# A nanobody against a Rhodothermus DUF4359 protein

The target is a DUF4359 domain-containing protein from Rhodothermus, possibly just one domain of it.

Target sequence: MRIGLVLLLTVAGVLYLYNPKPRAFEEYVRNRAAEHLQQELGSSAVGRAFADAGADLAAVLARKAARRDNYYLWSIYTVDPDGDDGEKDYWRFLGIGGQFFLIERPVR

Starting nanobody, numbered sequentially along the chain: DVQLQESGGGLVQAGGSLRLSCAASGSIDSLFITGWWRQAPGKEREFVARIVGDDAIKLADSVKGRFTISIDSAENTLALQMNRLKPEDTAVYYCFAWDFALYWGQGTQVTVSS

Predicted structure:
Amino acid sequence: MRIGLVLLLTVAGVLYLYNPKPRAFEEYVRNRAAEHLQQELGSSAVGRAFADAGADLAAVLARKAARRDNYYLWSIYTVDPDGDDGEKDYWRFLGIGGQFFLIERPVR
Amino acid sequence: DVQLQESGGGLVQAGGSLRLSCAASGSIDSLFITGWWRQAPGKEREFVARIVGDDAIKLADSVKGRFTISIDSAENTLALQMNRLKPEDTAVYYCFAWDFALYWGQGTQVTVSS
């Protein structure tokens, strides 16, 4: 009985501490883009072409694309680059335990 | 999935100009990274130019001052203006885009004769 409560509180504490913040999301986006391009083209070509693309992606996310909804043990990141009112035109990511998972993609 | 279709390739004499266009099936403004790669016969794909968002442009050193990349939101296209073309610019040019998934066009042939 007490062991189960200690485990629950420990898990909650860990999730609270590892609820990923916006900088972590920006880094995830940058790494995901780099991974996709490297798989297609090899790392040296991508390294030269995209050495500074991460900062530009972070700026785009900060200016117009990403919004964080913080639920204390996890967060939802919504990315909506064009803001169209008539279409489901956004991505949603679950941020939990220092990781990100795509949970909703645009209808296109 | 976003589909990309290139146009504007062809044969041109050295010193000439071509304008490539890339049409996107979805809104081009929803794509975080767009750009152009090229592949000459017997070589690996080579970076040409890319835009992050709508204004963060990078060009390969080999094409700086000669090529211009832009987005036309009204036409929903990505363009590559190629001026002062050289025979070493001969390649298949591919449009690419990224929005958490990676998309490629089928390629358009550009041939620059001496």

All structures and binding outcomes here were computed, not measured.

## Step 1: A56I and F100I

Binder A56 in CDR2 rested on target D56, while F100 in CDR3 lay against target V29, W91 and F93. Following the swaps, predicted binding was weaker, and the starting sequence remained the working design.

I56 still met target D56. I100 gained a backbone hydrogen bond to target H36 but kept only F93 of the old partners, and binder I33 lost its hydrophobic contacts. Removing the ring probably hurt, though neither swap was tested alone.

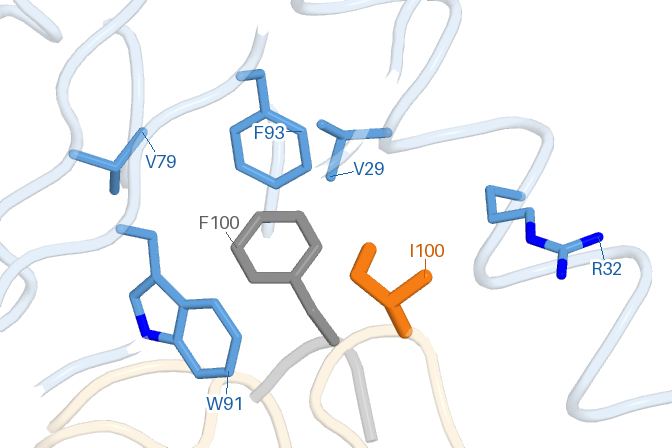
F100I near target V29, W91 and F93, with the old side chain gray, the new one orange and target residues blue. Each close-up shows one of several predicted models, with close polar atoms joined by dashes; the text follows the consensus of the predictions, so the two can differ.

## Step 2: S30M and D54E

Binder S30 in CDR1 hydrogen-bonded to target D89, and D54 in CDR2 formed a salt bridge with target K64. With both swaps, the nanobody ended up binding better in the model and became the working design.

M30 spread across target P81, D89 and W91, whereas E54 only grazed target K64. Methionine's flexible, nonpolar chain suits proline and tryptophan rings, making it the likelier contributor.

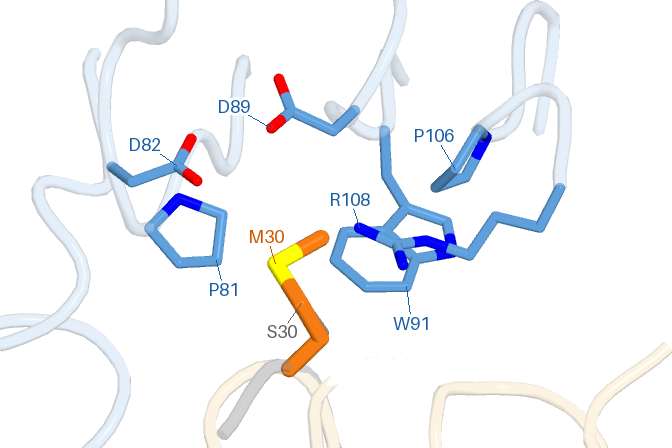
S30M beside target P81, D89 and W91.

## Step 3: D99G and L102D

In CDR3, D99 leaned on target W91 and made a backbone hydrogen bond to it, while L102 lay along helical target residues H36, L37 and E40. Predicted binding fell sharply, and the pair was discarded.

No reliable complex emerged. Aspartate at 102 would put a negative charge beside target L37 and E40, and glycine may have loosened the loop.

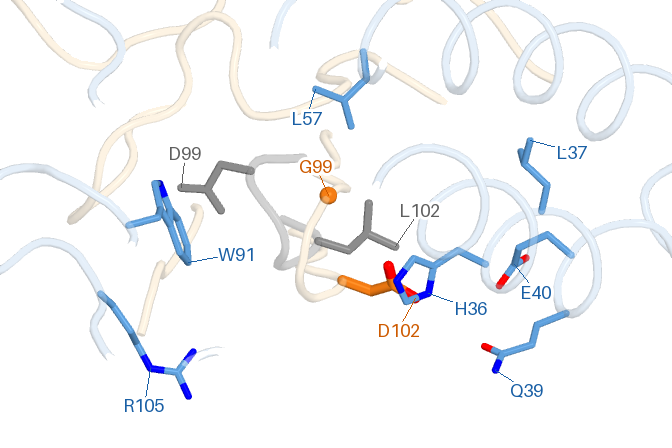
L102D and D99G with target H36, L37, E40 and W91.

## Step 4: F32L

Binder F32 in CDR1 touched target V60, V79 and W91. Leucine was expected to leave the complex about as stable as before, so the working design kept phenylalanine.

L32 settled on target P81, and binder F100 picked up target V79, although several polar contacts disappeared elsewhere. This hydrophobic patch apparently could repack around a smaller side chain.

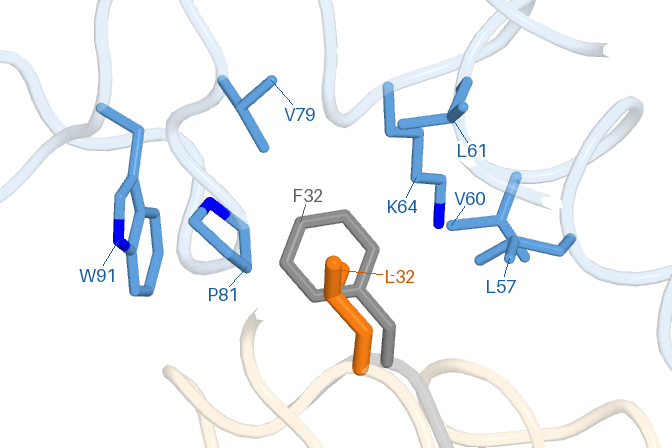
F32L among target V60, V79, P81 and W91.

## Step 5: V52Y

Binder V52 in CDR2 sat against D56 and L57 on a target helix. What tyrosine did to predicted binding was weaken it severely, and valine stayed.

The model could not place the variant with confidence. A large ring probably found no room so close to the helix.

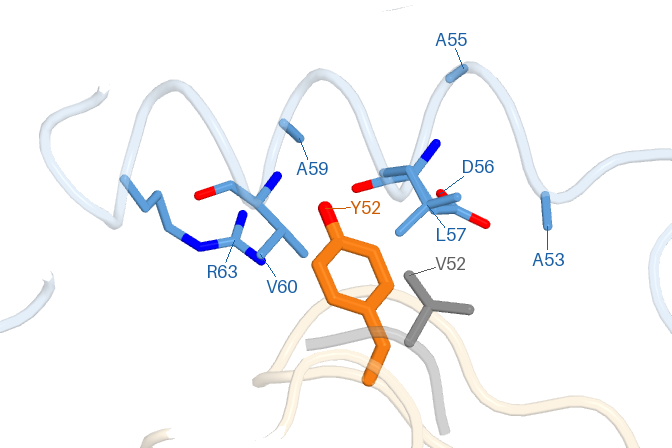
V52Y laid onto the earlier pose, near target D56 and L57.

## Step 6: D29E and R50K

Binder D29 in CDR1 only brushed target K64. R50 in CDR2 hydrogen-bonded to the backbone of target A49, lay on target F50 and formed a salt bridge with target D52. Following these swaps, computed binding was far weaker, and both were dropped.

There was no trustworthy pose to inspect. Lysine keeps the charge but lacks arginine's flat, multi-donor guanidinium group, so it may have been unable to serve all those partners.

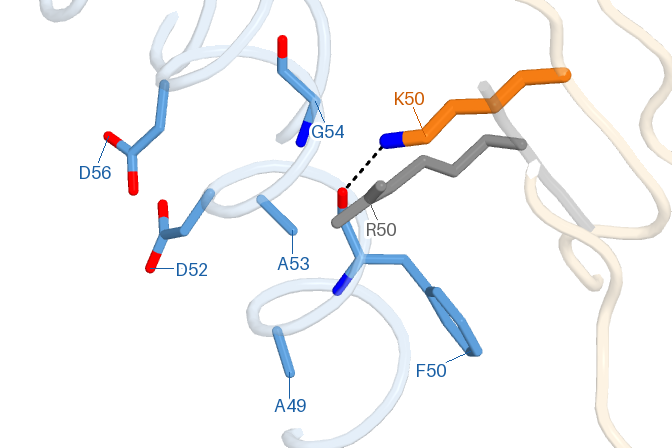
R50K near target A49, F50 and D52.

## Step 7: D29G, R50K and L102G

These swaps replaced binder D29, at the fringe by target K64; R50, on target A49, F50 and D52; and L102, on target H36, L37 and E40. The nanobody ended up much worse in predicted binding, and the working design stood.

Again its placement was uncertain. Lysine remained a suspect, but glycine at 102 also removed a whole hydrophobic side chain, so blame could not be assigned.

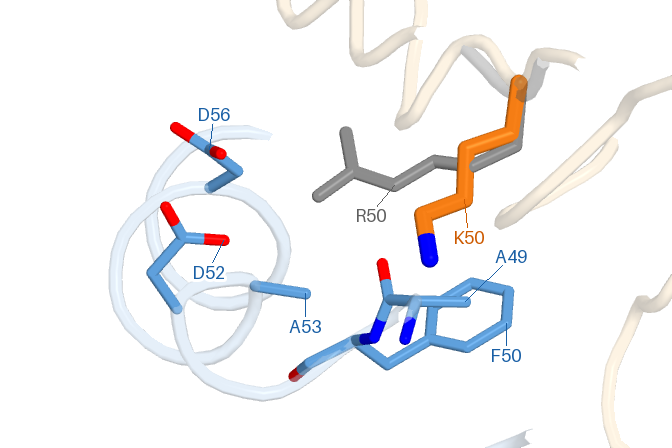
R50K laid onto the earlier pose, by target A49, F50 and D52.

## Step 8: D99S

Binder D99 still contacted target W91, including through its backbone. With serine there, the model had the nanobody binding more tightly, and the swap was carried forward.

S99 stayed against target W91 without the hydrogen bond, and a few other contacts lapsed, so the contacts did not explain the gain. Aspartate had lost its salt bridge to target R108 in step 2, and shedding an unpaired charge may have helped.

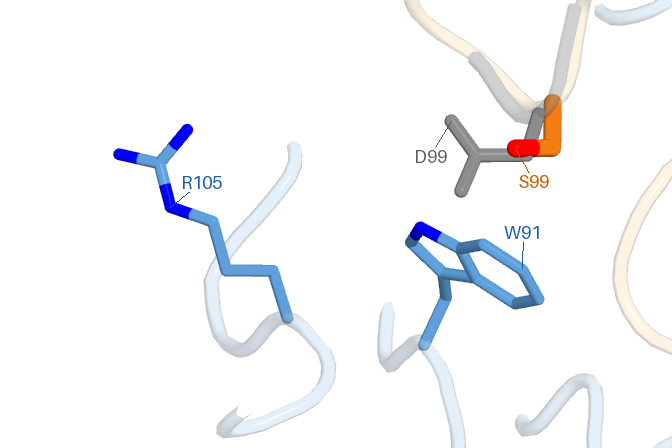
D99S beside target W91 and R105.

## Step 9: F32R and F100W

Binder F32 now covered target V60, V79, P81 and W91, and F100 covered target V29, V79, W91 and F93. The swaps were expected to weaken the complex greatly and were not kept.

No dependable binding mode was found. Arginine would bring charge into a hydrophobic patch and tryptophan could crowd it; either might have been enough.

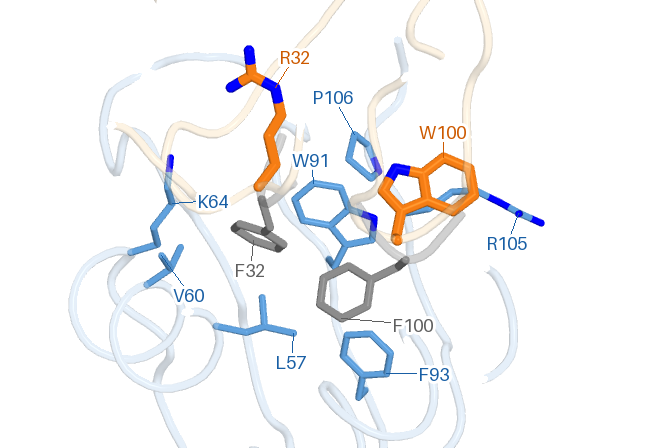
F32R and F100W laid onto the earlier pose, near target V60, W91 and F93.

## Step 10: F32L, A101G and L102I

Binder F32 occupied that same patch. In CDR3, A101 scarcely reached target H36, and L102 touched target L37 and E40. Together the swaps strengthened predicted binding, and all three entered the working design.

L32 contacted target L57 and P81, G101 remained marginal, and I102 added target H36 to its partners. Binder S27 also gained a hydrogen bond to target D82. F32L alone had been neutral in an earlier background, so the gain may have come from the CDR3 swaps or from the combination.

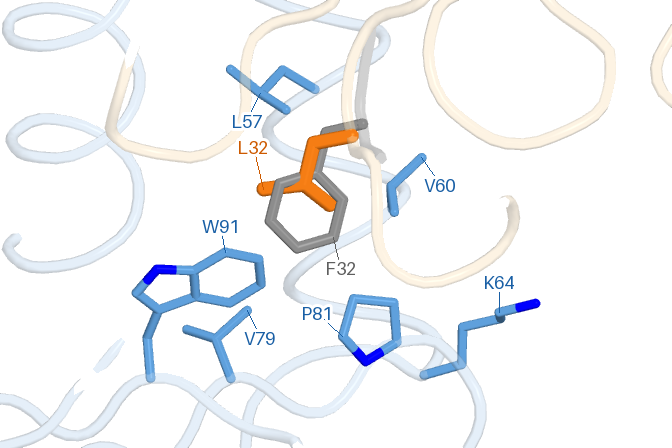
F32L among target L57, V60, V79 and P81.

## Step 11: G26S and V52K

Binder G26 in CDR1 skimmed target R108, and V52 rested on target D56 and L57. Following the swaps, modelled binding was far weaker, and neither was retained.

S26 stayed peripheral, but K52 moved to target L61, and binder S27 and L32 lost target D82 and L57, respectively. As with tyrosine, a long side chain at 52 probably disturbed the close fit against the helix.

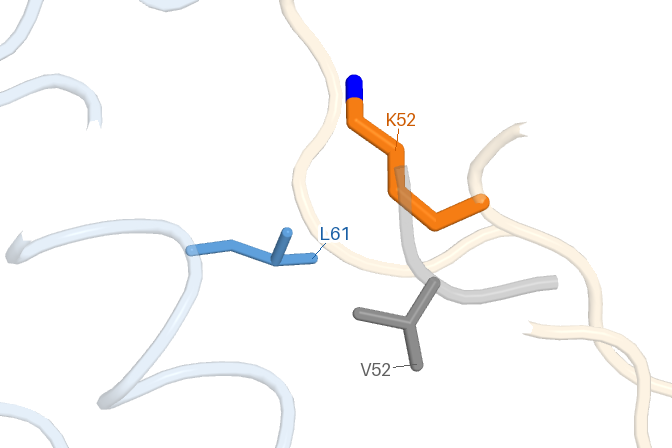
V52K near target L61, with the old binder laid onto the new pose.

## Step 12: G101K

Binder G101 made only glancing contact with target H36. With lysine, the nanobody was predicted to bind about as well as before, and glycine stayed.

K101 hardly touched that histidine either, suggesting that the side chain pointed toward solvent.

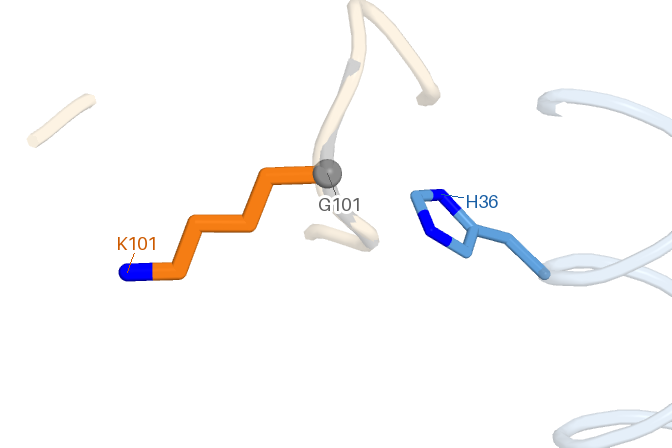
G101K near target H36.

## Step 13: W98T

Binder W98 in CDR3 lay across target V29, R32, A33 and H36, and hydrogen-bonded to the histidine. Threonine made computed binding much looser and was rejected.

The complex no longer had a well-defined pose. This single swap pointed to tryptophan as an anchor, probably because a small side chain could not cover successive turns of the helix.

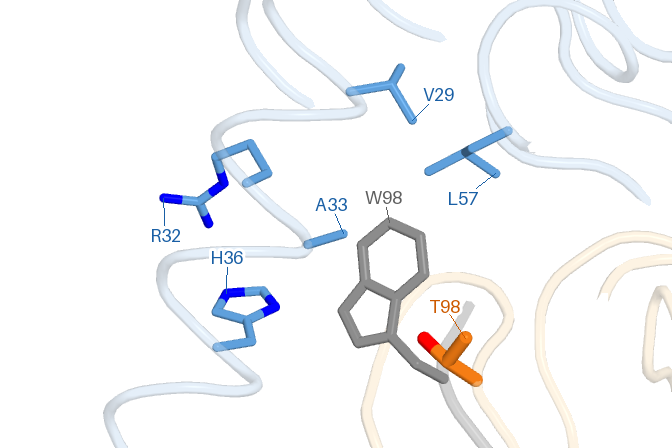
W98T laid onto the earlier pose, facing target V29, R32, A33 and H36.

## Step 14: G53A

Binder G53 in CDR2 lay just within reach of target V60. Alanine was expected to weaken the complex, so glycine was kept.

A53 did contact target V60, but binder E54 lost a salt bridge it had by then formed with target K64. Binder R50 shifted, losing its hydrogen bond to target A49 while gaining target A53 and D56. The added methyl may have nudged the loop out of place.

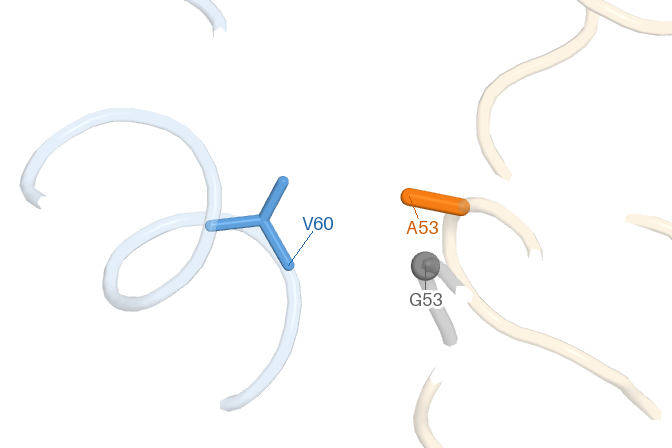
G53A beside target V60.

## Step 15: R50K, F96Y and S99M

Binder R50 engaged target A49, F50 and D52. In CDR3, F96 touched target L37 and L41, and S99 touched target W91. The swaps weakened predicted binding drastically and were set aside.

No credible pose remained. Every variant carrying R50K had fared this way, though it was never tested alone. Here a tyrosine hydroxyl among leucines, or methionine's bulk, could also have been responsible.

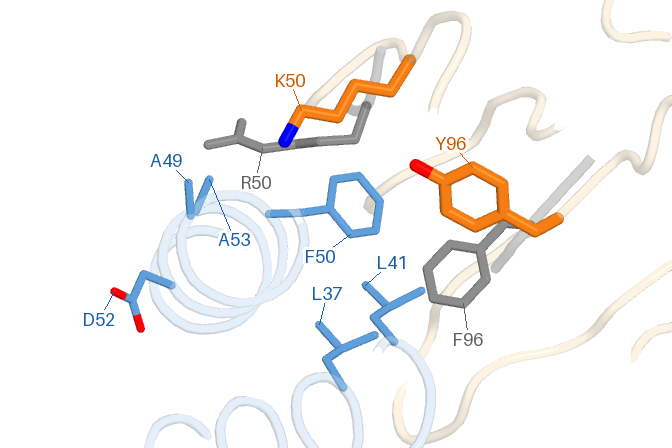
R50K and F96Y near target L37, L41, F50 and D52.

## Step 16: A56H

Binder A56 still rested on target D56. Following the swap, predicted binding was essentially unchanged, and alanine stayed.

H56 kept that contact, binder R50 gained a salt bridge to target D56, and binder I102 lost target L37. Position 56 seemed to have room for a larger residue but little to gain from it.

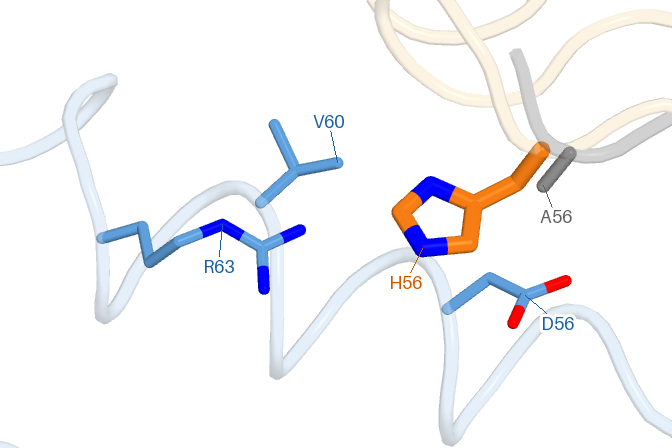
A56H near target D56, V60 and R63.

## The final design

The best design came from step 10 and carried S30M, F32L, D54E, D99S, A101G and L102I. It was predicted to bind far better than the start, with a confidently modelled interface.

Final sequence: DVQLQESGGGLVQAGGSLRLSCAASGSIDMLLITGWWRQAPGKEREFVARIVGEDAIKLADSVKGRFTISIDSAENTLALQMNRLKPEDTAVYYCFAWSFGIYWGQGTQVTVSS

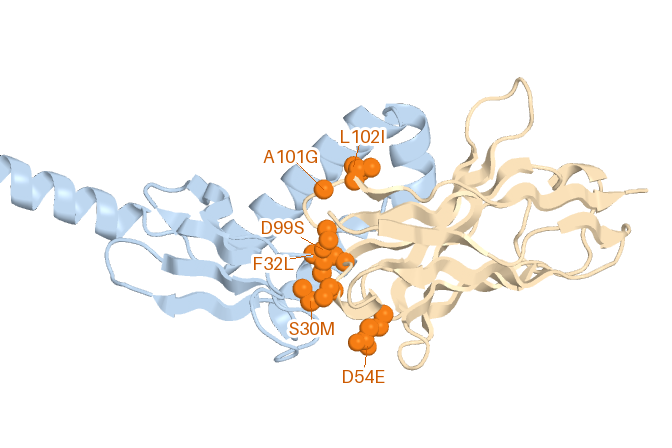
The final complex, with the target pale blue, the binder pale orange and side chains that differ from the start as orange spheres.

## What this target wants

The predictions favored broad hydrophobic coverage, anchored by binder W98 on the target helix from V29 to H36. They also favored phenylalanine at binder 100 against target V29, V79, W91 and F93, methionine at 30 on target P81 and W91, leucine or phenylalanine at 32, and a branched hydrophobe at 102 beside target L37. Binder F96 and framework W37 and W104 completed the coverage around target L41.

In CDR2, they favored arginine at 50 facing target D52, compact valine at 52 and glycine at 53, with E54 reaching target K64. Small, neutral serine suited binder 99, while 56 and 101 tolerated change.

The predictions argued against shrinking W98 or enlarging binder 52 or 53. Less certainly, since these swaps came in combinations, they disfavored lysine at 50, charge at 32, aspartate or glycine at 102, and replacing F100.